# Fitting a nanobody to a plasmid stabilization protein

A phenylalanine stands out on one helix of the target, a plasmid stabilization system protein from the Bacteroidota/Chlorobiota group. Its aromatic ring belongs to a site that mixes leucines with charged residues and extends onto a strand.

Target sequence: MSRKVFLSKTAEKKLDKLFKYLITEWSVKVKTDFVEKLDSSLEIIKKQPEIFPESKKGEGLKKCVITKQTILYYRYNSKRINIVTLFDTRQNPKKLDKEI

Starting nanobody: QWQLVESGGGLVQAGGSLRLSCTASGFDSPLVRMGWYRQTAGNEREWVAFIILSTPTEYADSVKGRFTISRDNAKNTVYLQMNSLKPEDTAVYYCAARNSFSSSRIDYWGQGTPVTVSS

All structures and binding outcomes here were computed rather than measured, so experiments might tell a different story. Numbering runs sequentially along each chain, with no antibody scheme, and all mutations are in the binder.

That phenylalanine, target F19, initially lay against I52, L53 and T55 of the binder's CDR2 loop, while binder S54 and T55 hydrogen-bonded to target D16. CDR1 reached the target's strand, and F101 in CDR3 rested on target D39.

## Design 1

With D28A and T55R, the nanobody was predicted to bind more weakly than the start. Binder D28 had made a backbone hydrogen bond with target V5 and a salt bridge with K46, while T55 had engaged target D16 and F19. The variant could not be placed reliably, leaving each mutation's role unclear.

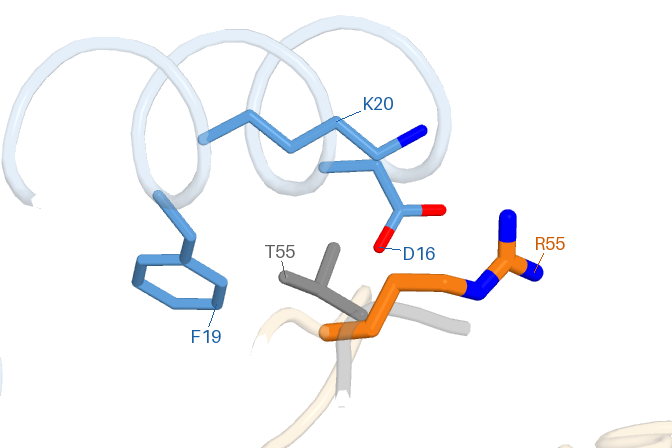
T55R is overlaid on the earlier pose near target D16, F19 and K20, with the old side chain gray, the new one orange and target residues blue. Each close-up shows one of several predicted models, with close polar atoms joined by dashes; the description keeps to bonds found in a majority of the models.

## Design 2

L53G with S54P ranked lower than the start. Binder L53 had nestled among target L7, L15, D16 and F19, and S54 had hydrogen-bonded to D16. No dependable pose emerged, but glycine offers no side chain for packing, and proline lacks both a hydroxyl and a backbone NH.

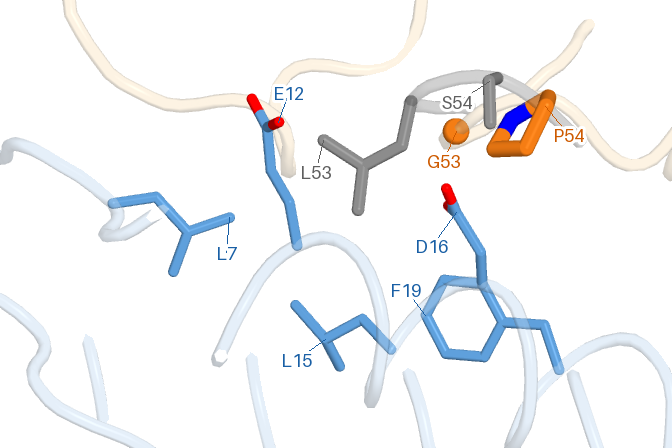
L53G and S54P are shown with target L7, E12, L15, D16 and F19.

## Design 3

The pairing of L53H and F101I was computed to be unfavorable. It put a polar ring in the largely hydrophobic surroundings of binder position 53 and removed the aromatic ring from beside target D39. Either could have mattered, and the new geometry was uncertain.

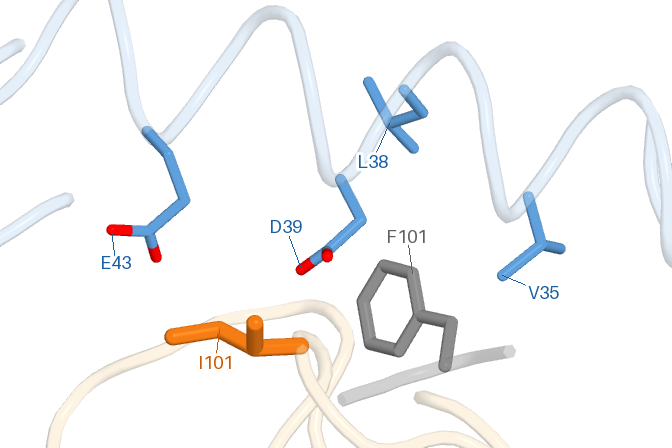
F101I is laid onto the earlier pose beside target V35, L38, D39 and E43.

## Design 4

N99D and S102G ranked about level with the start and were not kept. Binder position 99 had no lasting contact in either form, and G102 only grazed target D39. Elsewhere, binder F101 gained packing against target L38 while D28 lost its bonds to target V5 and K46, changes that may have offset each other.

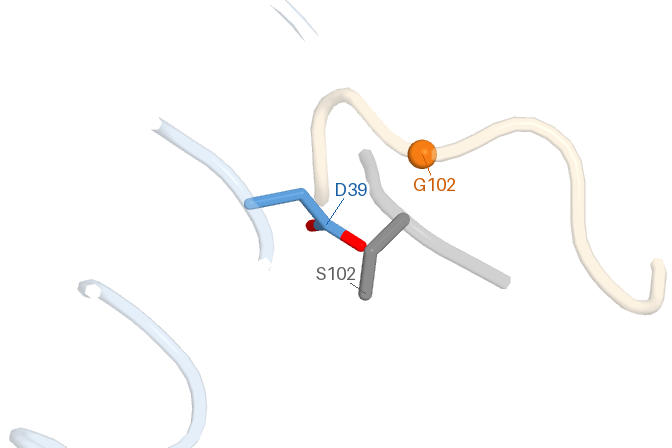
S102G appears near target D39, with the old binder laid onto the new pose.

## Design 5

The design carrying S29G and F101D was predicted to bind more weakly. Binder S29 had only brushed target V5, whereas F101 had leaned on target D39. An aspartate there might repel D39, although no trustworthy pose supported this and the glycine could also have contributed.

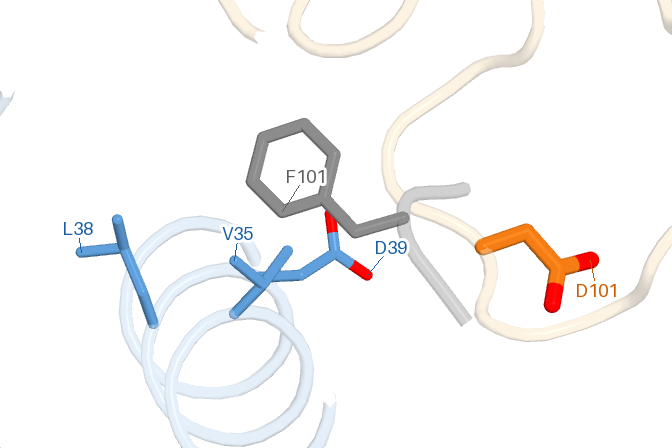
F101D is superimposed on the earlier pose with target V35, L38 and D39.

## Design 6

D28N together with L31Y ranked lower. Asparagine removed the charge that binder D28 had paired with target K46, and tyrosine added bulk where L31 had met target L38 and L42. Lost attraction and crowding were both plausible, but the new contacts were unresolved.

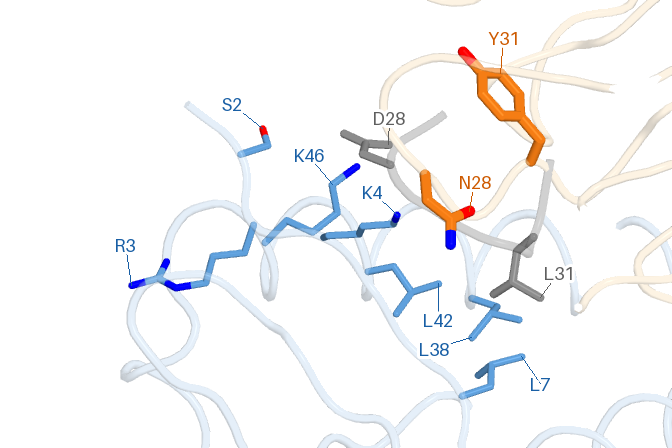
L31Y and D28N are overlaid on the earlier pose among target S2, R3, K4, L7, L38, L42 and K46.

## Design 7

L31D and S100T were computed to be unfavorable. Binder S100 had made only glancing contact with target D39, while L31 had sat against target L38 and L42. Burying a charge among leucines is usually costly, a possible explanation in the absence of a reliable pose.

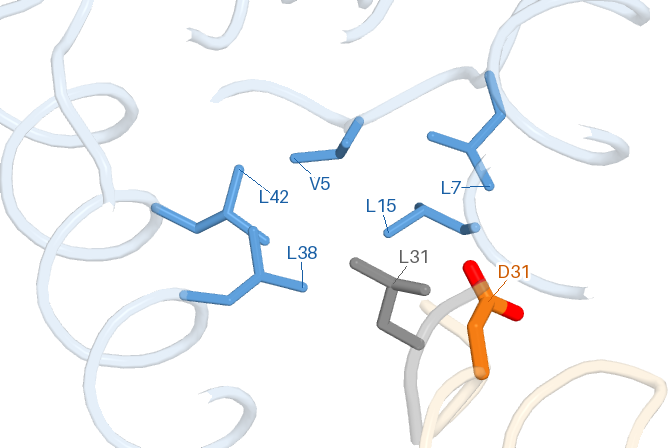
L31D is placed on the earlier pose near target V5, L7, L15, L38 and L42.

## Design 8

With L31I and S54Y, binding was predicted to be weaker. Isoleucine kept binder position 31 hydrophobic but changed the shape offered to target L38 and L42. Tyrosine replaced a compact hydrogen-bond partner of target D16 with a large ring. Where either side chain settled was unclear.

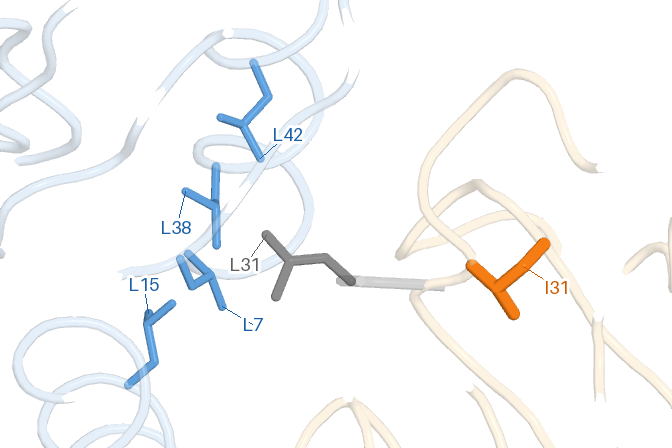
L31I is laid onto the earlier pose with target L7, L15, L38 and L42.

## Design 9

P30L combined with T55W ranked lower. Binder P30 had touched target V5 and L7, and T55 had bonded to target D16 beside F19. Losing proline may have loosened CDR1, or tryptophan may have crowded the helix, but the complex was too uncertain to say.

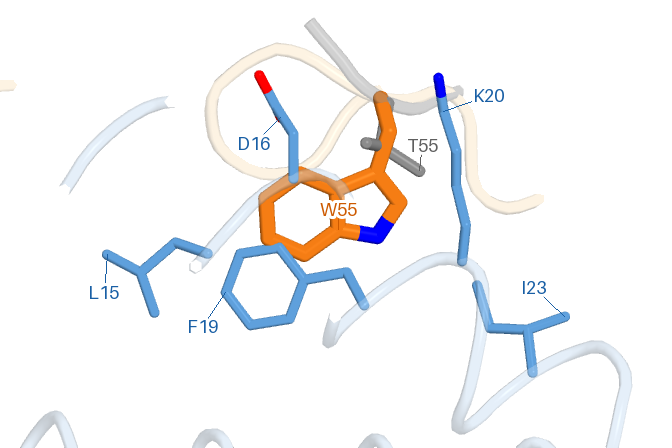
T55W is overlaid on the earlier pose by target L15, D16, F19, K20 and I23.

## Design 10

R33D and L53N gave a design predicted to bind far more weakly, with no convincing pose. Binder R33 had scarcely reached target V35, but reversing its charge may have been costly near an acid-rich site. Asparagine also made binder position 53 polar, where leucine had packed against target L7, L15 and F19.

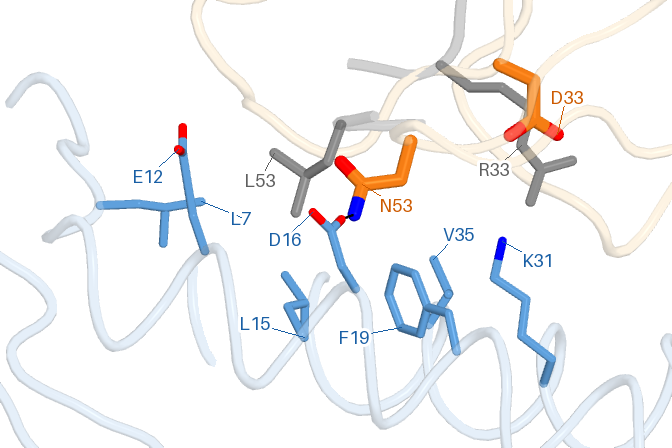
L53N and R33D are shown with target L7, E12, L15, D16, F19, K31 and V35.

## Design 11

S54R with T55I was computed to be unfavorable. Both original binder residues had hydrogen-bonded to target D16, and both lost their hydroxyls. Arginine can pair with aspartate but may have been too long here, though the variant's placement remained in doubt.

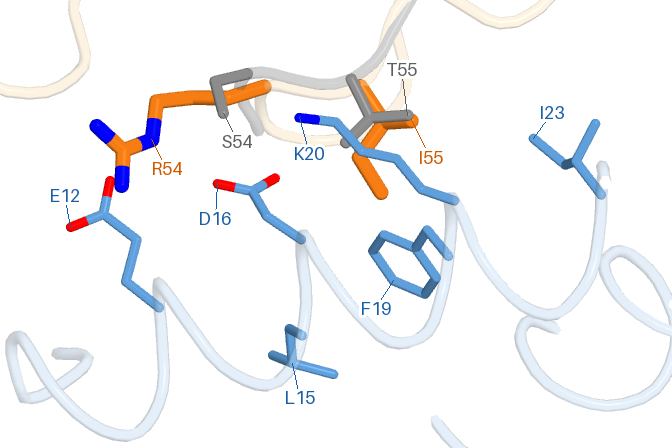
T55I and S54R are set on the earlier pose near target E12, L15, D16, F19, K20 and I23.

## Design 12

S54V alone ranked lower. Valine's side chain cannot reproduce serine's hydrogen bond to target D16. Although no firm pose resulted, this suggested a preference for a small polar residue, consistent with the designs carrying proline, tyrosine or arginine there.

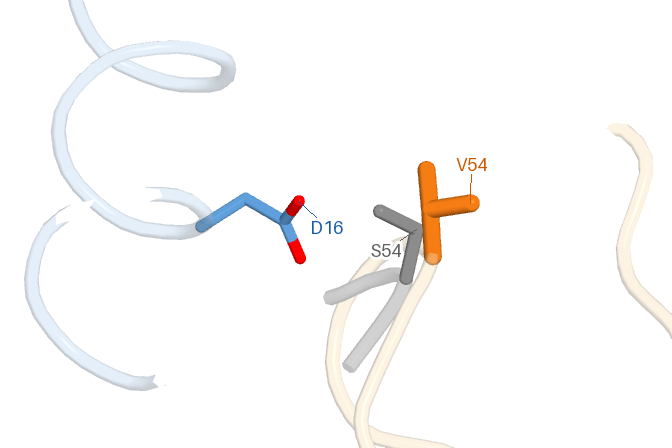
S54V is shown beside target D16.

## Design 13

T55W by itself was predicted to weaken binding, so the start remained the best design so far. Threonine had combined a hydrogen bond to target D16 with packing against F19. Tryptophan's contacts could not be established, but like arginine and isoleucine it lacked the compact hydroxyl group that probably suited this spot.

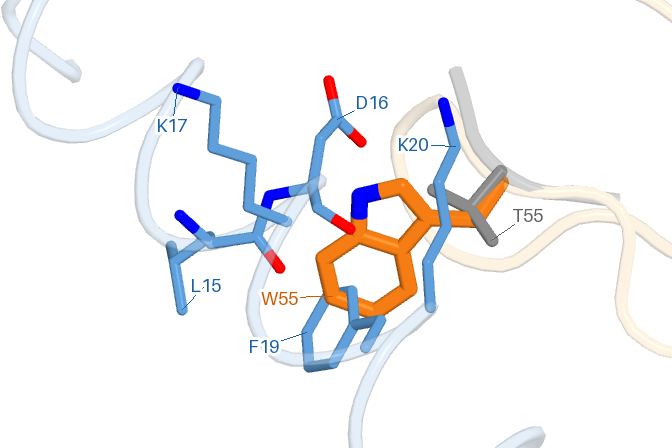
T55W is superimposed on the earlier pose with target L15, D16, K17, F19 and K20.

## Design 14

With V32F and S100R, the nanobody was predicted to bind more tightly and became the best design so far. Where binder S100 had skimmed target D39, R100 packed against target E43 and formed a salt bridge with it. Position 32 had no stable contact before or after.

Binder F101 gained packing with target F19 and L38, and S29 with target V5. Binder D28 lost its salt bridge to target K46, and P30 left target L7. Both mutations were carried forward, though this comparison could not divide the credit.

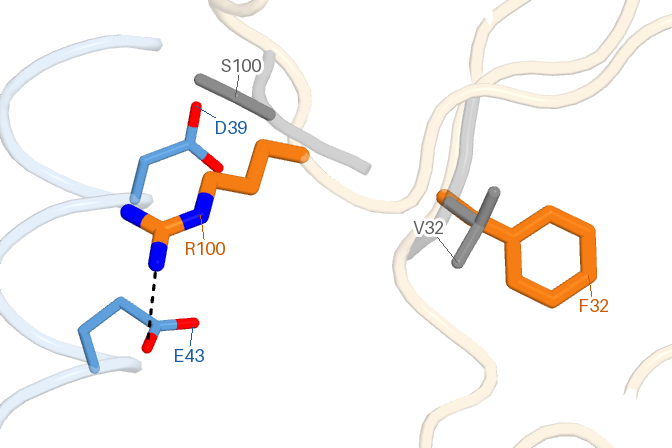
S100R and V32F are shown with target D39 and E43.

## Design 15

Adding P56T and I106V produced a design that ranked far higher than design 14, and both were kept. Binder P56 had just grazed target I23, whereas T56 lay against target F19. Position 106 made no persistent contact either way.

The pose also shifted. Binder D28, S29 and P30 let go of target V5, while D28 and S29 settled against target K4, with D28 forming a salt bridge. Removing proline may have freed CDR2 to reseat, but an indirect effect of I106V could not be excluded.

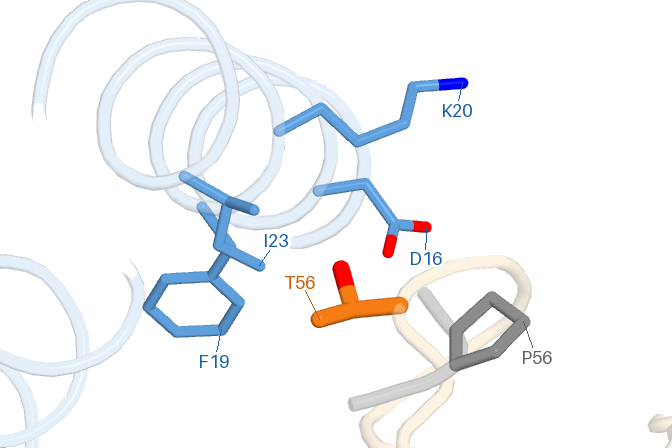
P56T is shown with target D16, F19, K20 and I23.

## Design 16

The reversion R100S was computed to be favorable relative to design 15, giving a new best design so far. In the shifted pose, binder R100 had rested on target D39 without its earlier salt bridge. Serine only brushed target D39 and E43.

Binder L53 gained packing against target F19 and T56 a hydrogen bond to target D16, while F101 lost contact with target V35. The smaller residue perhaps let CDR2 sit closer, illustrating why a retained mutation deserves another look after a pose changes.

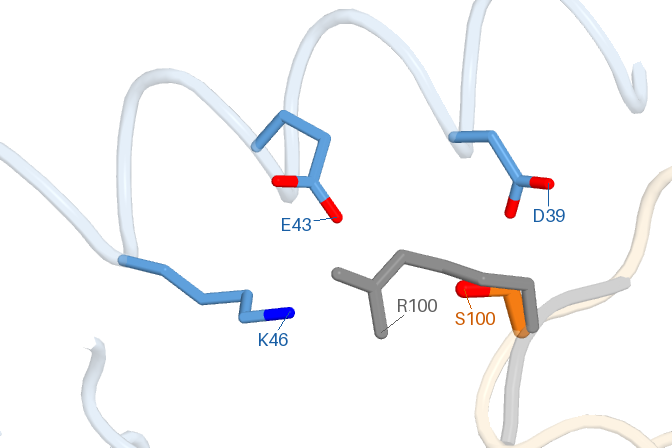
R100S is shown near target D39, E43 and K46.

## Design 17

With the reversion F32V, the nanobody was predicted to bind far more weakly than design 16. By now binder F32 lay against target V5 and L7. Valine kept no steady hold on the target, and binder L53 lost its packing with target F19. The ring had apparently become an anchor in this pose.

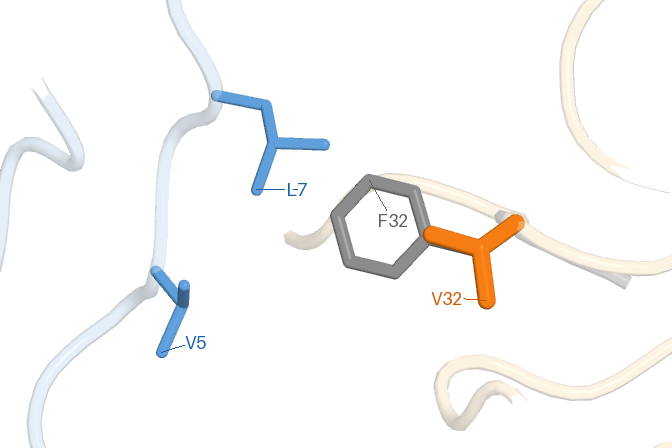
F32V is shown beside target V5 and L7.

## Design 18

F32A ranked far lower than design 16. Alanine also gave up the contacts with target V5 and L7, and binder F101 came away from target L15. Together with the valine result, this suggested that a nonpolar side chain needed enough bulk to reach the strand.

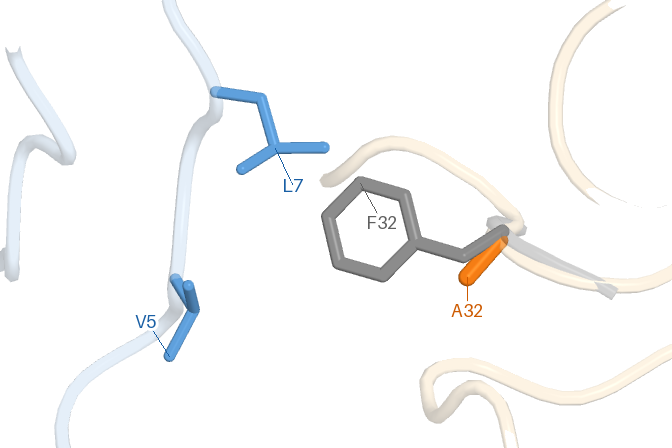
F32A is shown beside target V5 and L7.

## Design 19

T55R and E58W were computed to be strongly unfavorable against design 16. Binder R55 merely leaned on target D16, where threonine had hydrogen-bonded. W58 packed against target I23, replacing glutamate's salt bridge to target K31.

Binder S54 gained a hydrogen bond to target D16, and CDR1 regained target V5 while losing contacts with K4 and F6. The new contacts apparently did not repay the lost polar pairings, though neither mutation was isolated.

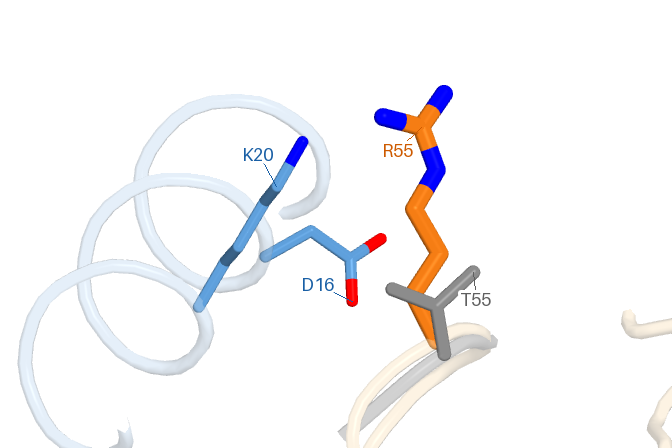
T55R is shown with target D16 and K20.

## The resulting nanobody

Design 16 was the best overall, carrying V32F, P56T and I106V. It ranked far higher than the start, and its interface was predicted with confidence.

Final sequence: QWQLVESGGGLVQAGGSLRLSCTASGFDSPLFRMGWYRQTAGNEREWVAFIILSTTTEYADSVKGRFTISRDNAKNTVYLQMNSLKPEDTAVYYCAARNSFSSSRVDYWGQGTPVTVSS

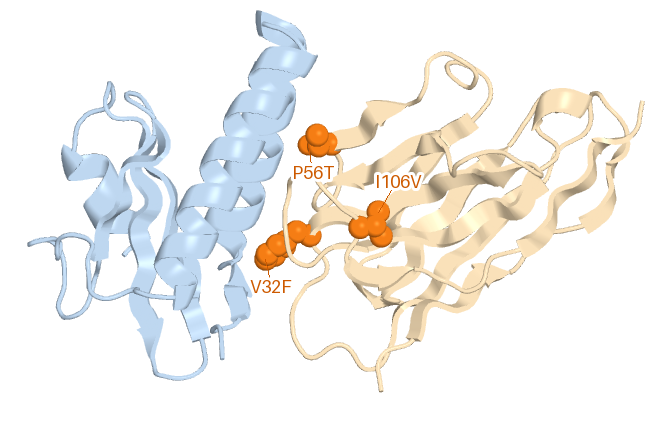
The whole final complex has the target in pale blue and the binder in pale orange, with the V32F, P56T and I106V side chains as orange spheres.

## What this target wants from a binder

The predictions favored hydrophobic side chains around target F19 and the nearby leucines. Binder I52 and L53 met F19, and F101 spanned target L15, F19, L38 and L42. The clearest evidence was for a large residue, phenylalanine, at binder position 32 against target V5 and L7.

They also favored small hydroxyl-bearing residues facing the target's acids: binder S54 at target E12, T55 and T56 at target D16, and S102 at target D39. Complementary charges completed the modelled interface, pairing binder D28, E58 and R98 with target K4, K31 and D39, respectively.

Single mutations argued against shrinking binder F32, placing valine at 54 or tryptophan at 55, and keeping arginine at 100 in the final pose. Less directly, predictions for paired mutations discouraged glycine or polar residues at 53, arginine at 55, and aspartate at 31, 33 or 101.